The target is an SRPBCC family protein from Bacteroidota.

Target sequence: MTEFISERVEVTAPRSDVYNFLSDFTNFEHLMPEQIKNWKADEESCSFRIEGMADLSMRIASKSQDKNIHIVADGKNPIDYTLDCYLFEKSEDSCKVEIAFQADLNPFIKAMAARPLQNFVDMLAERLQKHFA

Starting nanobody, numbered sequentially along the chain: EVQLQASGGGFVQPGGSLRLSCAASGSISSINGVGWFRQAPGKEREFVSAISTDSSGLSYYADSVKGRFTISRDNSKNTVYLQMNSLRAEDTATYYCAPYYLTKYFLGYGYWGQGTQVTVSS

The predicted pose of the binder on its target:
């Protein structure tokens, strides 16, 4: 099992506000890069297309109030993966956030995809920070 | 964009061998790797083997073909080969090759092109 973890970023918003934002996939679209097309979502699930690739789907599998949102691949995807959003207390008006991507990658895919996947989790954390800035 | 064309399929008896070719329309140094996939009628396309196009030549095999298939490349011919030995009926499929390439956030697969049919039958 291979994991890519973002920098732990400071977000200038109450932890509960960030949690509520991340708990709704209709909000998640705002974090996605422009290569993501055909975003369709409700609170618990989404589907989309990465330009030049197959359609993807994911869903929220579990949540810990104000601490974690656990997202899993849903239905037919190129790989099975998880995406976790971790929130950490800092103050009443700020929190820290860490995004983690996890998948069971064969050694070739791991070697090839390490940089893009690391860039992706870092980008999500950065965009979340900027959204609340 | 580099286009890849698979060839070299045919009919073979169980236990036989075939070598597939994946020829590139341009330099394979413009992509990050080549993958072989196969699809039997009524089944989903599945991964067979891949090789990087950098100096490392890193390769990988699906468990179902490990020890029987060997992937290789010849940079002077812009071609990747799949040597298939000890063929079995379950290896019958259309075989495709596709380029791997890296974008900033994603590992992409390029155009699959037309496949080449491999039929293993007594």

Every structure and outcome here is a computed prediction, and none comes from an experiment.

The first variant makes the substitution Y105M in the nanobody's CDR3, and predicted binding is far weaker. In the starting design, Tyr105 lies against the target's Pro33, in a loop, and its helical residues Asn119, Phe120 and Met123. With methionine there, no reliable pose emerges. Methionine is hydrophobic but slim and flexible, so the broad aromatic ring may be what bridges loop and helix.

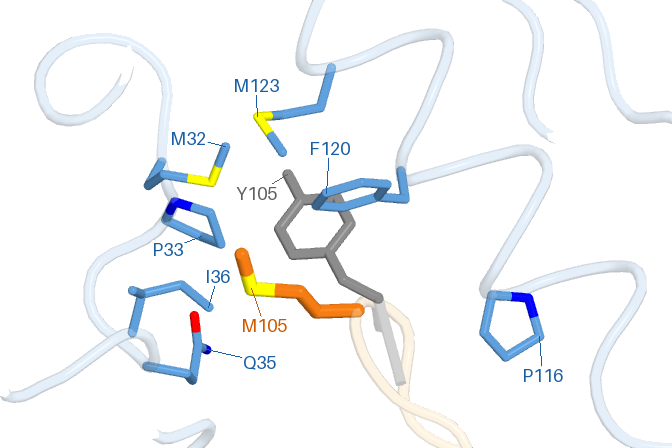
Y105M overlaid on the parent pose near the target's Pro33, Phe120 and Met123, with the old side chain gray, the new one orange and target residues blue. The close-ups each come from a single predicted structure, whose polar contacts are dashed; the discussion ignores those that don't recur across predictions.

Combining L102W, Y105M, F106I and L107M in CDR3 underperforms badly in silico, leaving the nanobody's placement uncertain. In the parent sequence, the best design so far, Leu102 meets the target's Met112, while Leu107 covers Ile109, Met112 and Ala113. Phe106 nestles among the target's Pro33, Gln35, Ile36, Ile50 and Phe120. Since Y105M is damaging alone, this result says little about the other three substitutions.

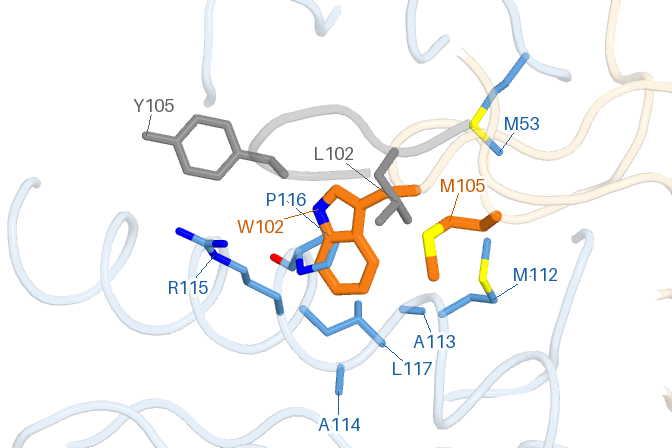
Y105M and L102W overlaid on the parent pose, near the target's Met112, Ala113 and Pro116.

With A50W, T103V, Y105T and Y109I, predicted binding is again much weaker, and no dependable complex is modelled. Thr103 and Tyr109 only graze the target's Pro116 and Gly52, respectively, but Ala50 in CDR2 sits against its Phe108. Tryptophan could crowd that spot, and threonine is too small to replace the ring at 105. Either could contribute.

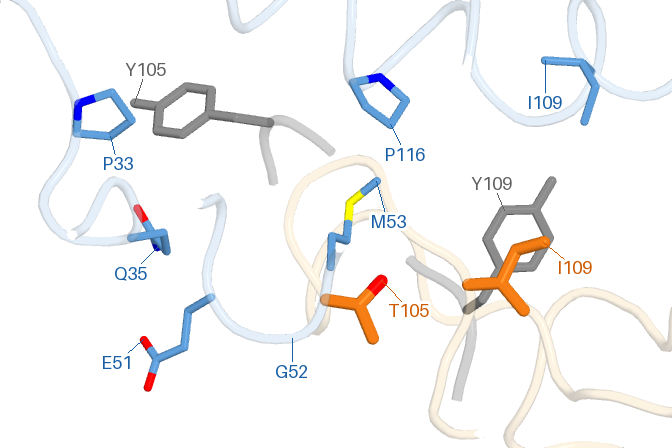
Y105T and Y109I overlaid on the parent pose, near the target's Pro33, Gln35 and Gly52.

Y109L on its own outperforms the starting design in silico and becomes the parent sequence. Like the tyrosine, this CDR3 leucine merely brushes the target's Gly52. Meanwhile, the nanobody's Leu102 loses its contact with Met112, though it rests against Pro116. The contacts do not explain the gain.

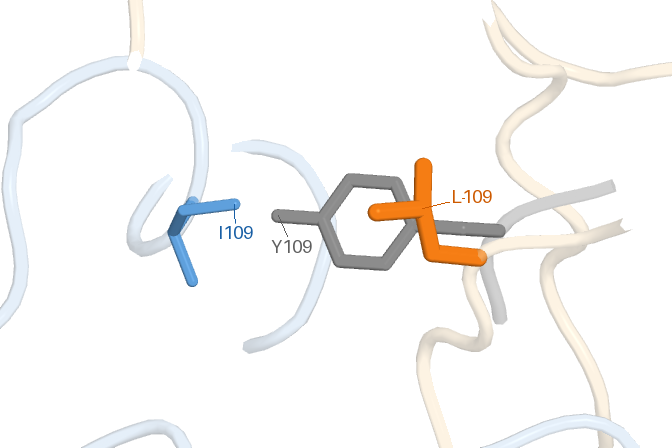
The nanobody's Y109L substitution, shown with the target's Ile109.

The next variant carries N32Y in CDR1 with L102W, L107G and L109F, and its predicted binding is far weaker. Tyr32 stays at the fringe of the target's Met112, and Trp102 keeps the contact with Pro116. The nanobody's Phe109 reaches the target's Phe108 and Ile109, and its Tyr100 picks up Met112. Gly107, however, gives up leucine's hold on Ile109, Met112 and Ala113 and only skims Pro116. Uncovering that hydrophobic patch is a plausible cause, though it is not tested separately.

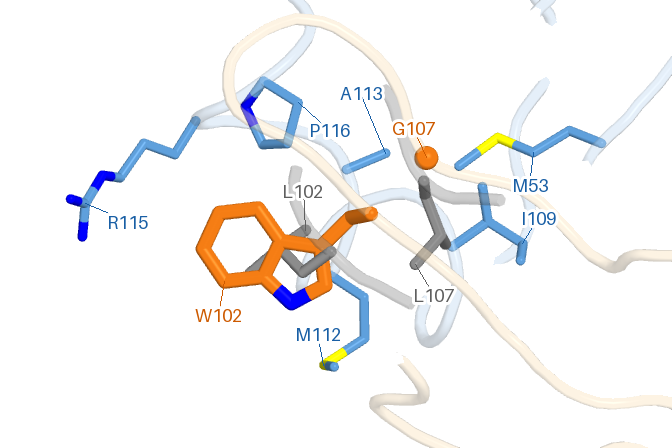
L102W and L107G beside the target's Ile109, Met112, Ala113 and Pro116.

I51K, L102F, Y105K and F106H together underperform the parent sequence by a wide margin in silico, with no trustworthy pose. Ile51 in CDR2 has only slight contact with the target's Phe108, and Leu102 leans on Pro116. The likelier trouble is at 105 and 106, where a charged lysine and a smaller, polar histidine replace aromatic rings that face a largely nonpolar surface.

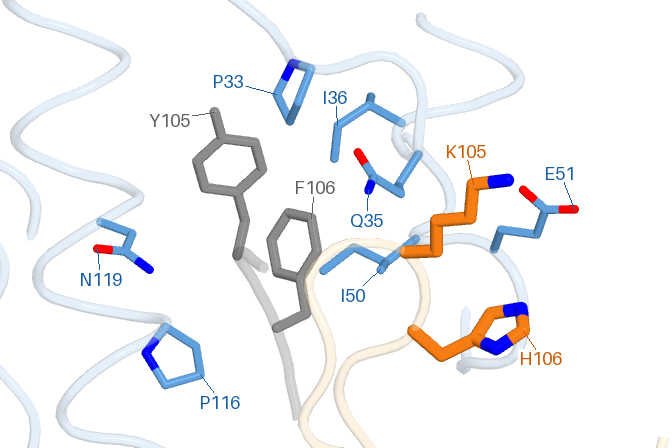
F106H and Y105K overlaid on the parent pose, near the target's Pro33, Ile36, Ile50 and Asn119.

Predicted binding is also much weaker with I51W, S52F, L58Y and F106V, and the model cannot settle on a complex. The three CDR2 positions all lie near the target's Phe108, with Leu58 in firm contact, and each becomes bulkier. Valine at 106 has much less reach toward the target's Ile36, Ile50 and Phe120 than phenylalanine. Crowding, lost packing or both could be responsible.

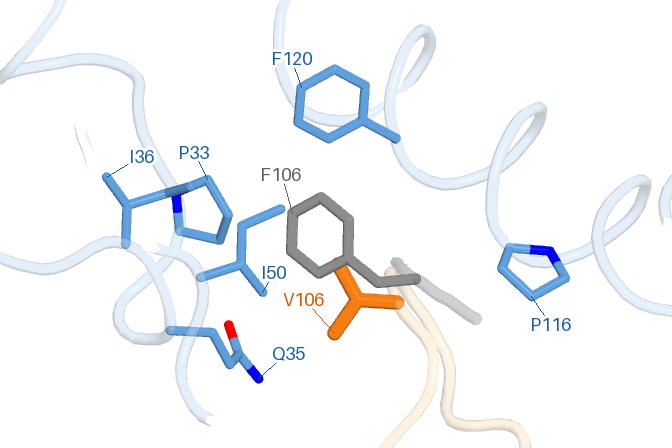
F106V with the target's Pro33, Gln35, Ile36, Ile50 and Phe120.

The pair Y105K and F106Y underperforms heavily in silico and yields no convincing pose. Tyrosine preserves the ring at 106 but adds a hydroxyl near the target's nonpolar Ile36 and Ile50. Lysine removes the ring that spans Pro33, Phe120 and Met123. Given the Y105M result, the change at 105 may be enough to account for this one.

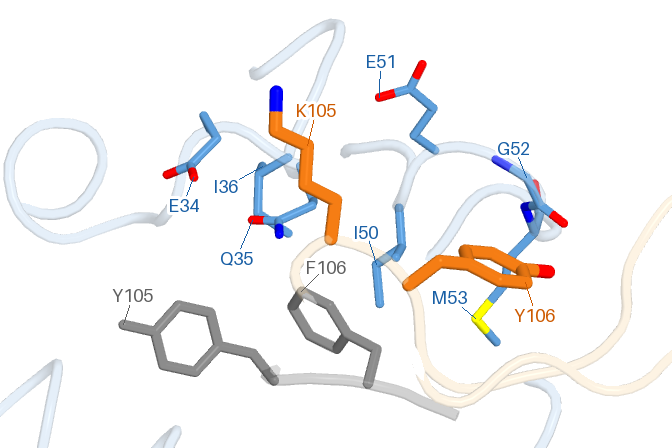
Y105K and F106Y overlaid on the parent pose, near the target's Gln35, Ile36 and Ile50.

Y105V with L107W makes predicted binding far weaker, this time with a shifted pose. Val105 retains the target's Pro33, Asn119 and Phe120 but no longer reaches Met123. Trp107 keeps Ile109 and Ala113 and trades Met112 for Ile79 and Leu117. Elsewhere, the nanobody's Phe106 exchanges Pro33 for Leu56, its framework Tyr60 exchanges Asn106 for Ala111, Tyr101 meets Gly52, and Leu58 leaves Phe108. The new contacts apparently cannot make up for the disturbed fit.

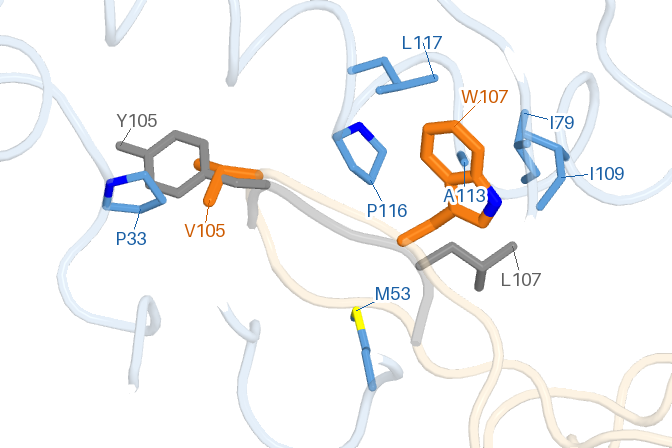
Y105V and L107W among the target's Pro33, Ile79, Ile109, Ala113 and Leu117.

A variant with I28L, N32D, S52A and L102V outperforms the parent sequence in silico, and all four substitutions are carried forward. Position 28 in CDR1 makes no consistent contact before or after. Asp32 remains at the edge of the target's Met112, as does Ala52 with Phe108 and Met112. The visible difference is Val102, which touches Met112 as well as Pro116. A compact hydrophobic side chain may suit this helical surface, but no single substitution can be credited.

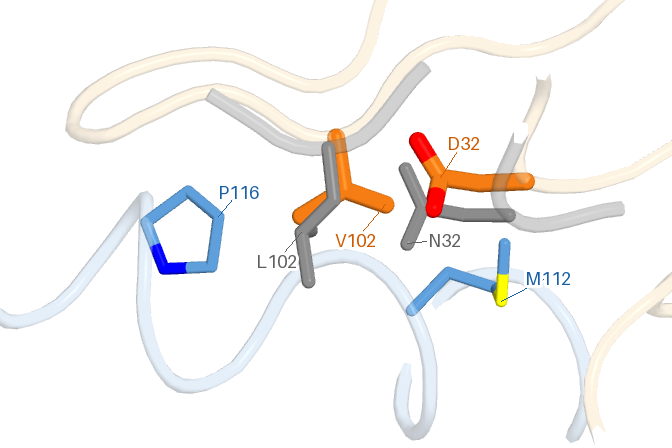
L102V and N32D with the target's Met112 and Pro116.

S55P in CDR2 leaves predicted binding about the same, and the parent sequence stays. Neither serine nor proline engages the target in a lasting way. Proline restricts the backbone, which this part of the loop seems to tolerate without benefit.

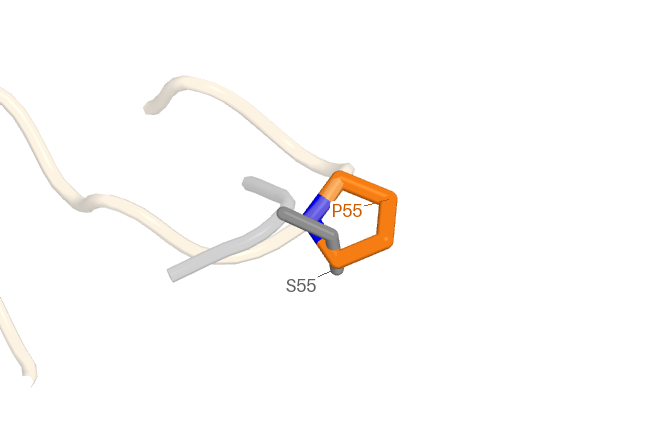
S55P, with no target residue close enough to be drawn.

L107F performs on a par with the parent sequence in silico and is not kept. Phenylalanine covers the same target residues as leucine, namely Ile109, Met112 and Ala113, while the neighboring Phe106 swaps Gln35 for Met53. This patch appears to accept either hydrophobic side chain, with no reward for the extra bulk.

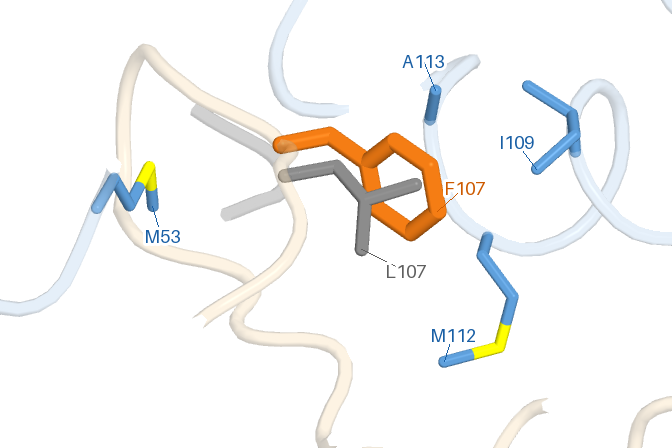
L107F against the target's Met53, Ile109, Met112 and Ala113.

After A52R in CDR2, predicted binding is far weaker. Alanine makes only light contact with the target's Phe108 and Met112, whereas arginine presses against Met112. Around it, the nanobody's Leu58 loses Phe108, Phe47 gains it, and Tyr60 moves from Asn106 to Ala111. A long, charged side chain beside these hydrophobic residues probably unsettles the surrounding fit.

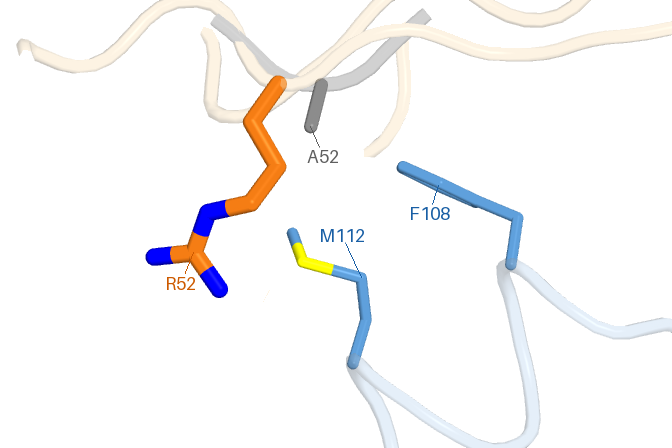
A52R next to the target's Phe108 and Met112.

L58Y and G108R together outperform the parent sequence in silico, and this variant takes its place. Tyr58 keeps leucine's contact with the target's Phe108 and extends to Ala111. In CDR3, Gly108 only brushes the target's Met53, while Arg108 lies against Gly52. Val102 lets go of Met112. The wider ring and the longer side chain may both add useful surface, though their effects are not separated. L58Y also appeared in an earlier, much poorer variant, so its companions there were probably the problem.

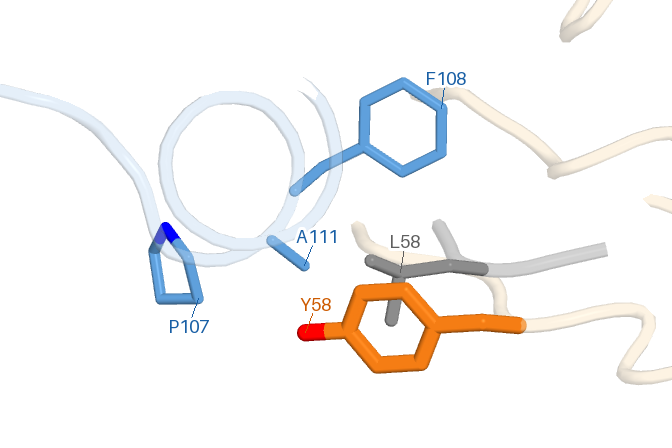
L58Y with the target's Pro107, Phe108 and Ala111.

With Y58F and F106N, predicted binding is weaker. Phe58 holds on to the target's Phe108 and Ala111 and adds Pro107. Asn106 loses phenylalanine's close fit among Pro33, Gln35, Ile36, Ile50 and Phe120, making only glancing contact with Ile50, Met53 and Pro116. A small polar amide in this mostly hydrophobic site is the likelier cause.

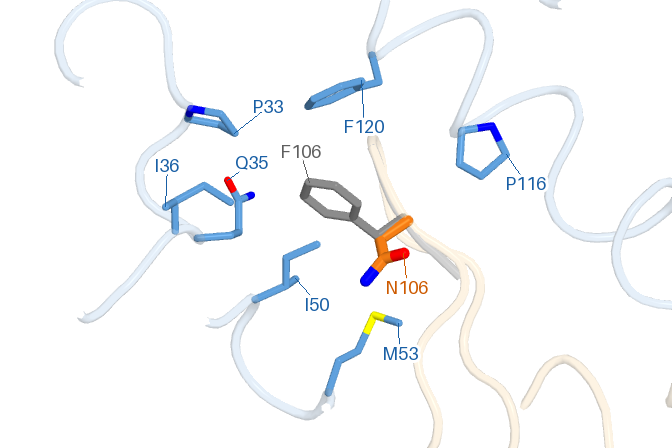
F106N among the target's Pro33, Gln35, Ile36, Ile50 and Phe120.

D32V in CDR1 underperforms in silico, so Asp32 stays. Valine makes fuller contact with the target's Met112 than aspartate does, and the nanobody's Arg108 moves from Gly52 to Met53. These contacts do not clearly explain the decline, but they show that added hydrophobic contact need not improve a prediction.

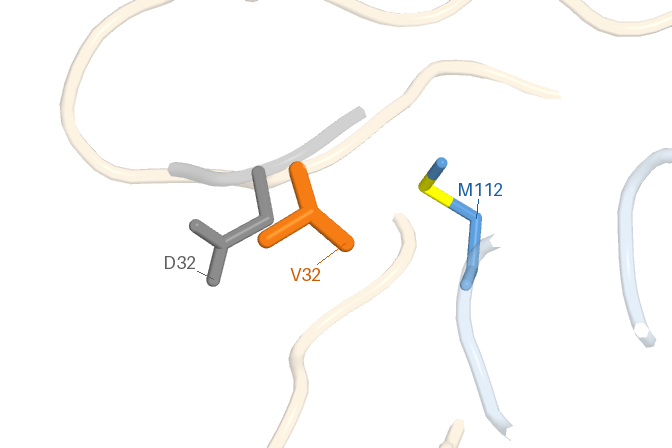
D32V beside the target's Met112.

The best design overall is the variant that introduced L58Y and G108R, which also inherits I28L, N32D, S52A, L102V and Y109L. Its interface is modelled with confidence, and its predicted binding is far stronger than that of the starting design.

Final sequence: EVQLQASGGGFVQPGGSLRLSCAASGSLSSIDGVGWFRQAPGKEREFVSAIATDSSGYSYYADSVKGRFTISRDNSKNTVYLQMNSLRAEDTATYYCAPYYVTKYFLRLGYWGQGTQVTVSS

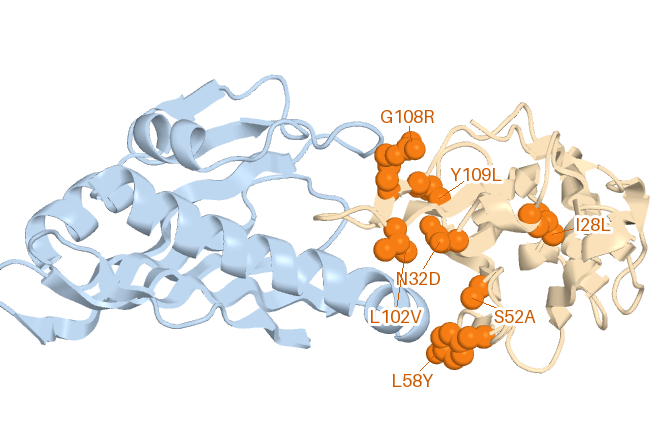
The whole final complex, with the target pale blue, the nanobody pale orange and side chains that differ from the start as orange spheres.

The predictions favor a binder that covers this target's hydrophobic helical surface and nearby loops with CDR3. Tyr105 spans the target's Pro33, Asn119, Phe120 and Met123, and Phe106 fits among Pro33, Gln35, Ile36, Ile50 and Phe120. Every variant that replaces either ring fares worse, although only Y105M is tested alone. Position 107 suits leucine or phenylalanine against Ile109, Met112 and Ala113. The best design also keeps a backbone hydrogen bond from Lys104 to the target's Asn119, with Val102 on Pro116 and Arg108 on Gly52.

The other anchor is the target's Phe108, surrounded by the nanobody's Ala50, Tyr58, Tyr60 and Tyr100. Here the predictions favor an aromatic side chain at 58 that also reaches Ala111, and small residues at 50 and 52. At the margins, they prefer leucine to tyrosine at 109 and aspartate to valine at 32, for reasons the contacts leave open.

They argue against small or charged replacements at 105, smaller or polar ones at 106, and arginine at 52. Glycine or tryptophan at 107 and bulky residues at 50 to 52 also look risky, though the aromatic and glycine substitutions there are seen only in combinations. New contacts seem to be worth little when they come at the expense of these anchors.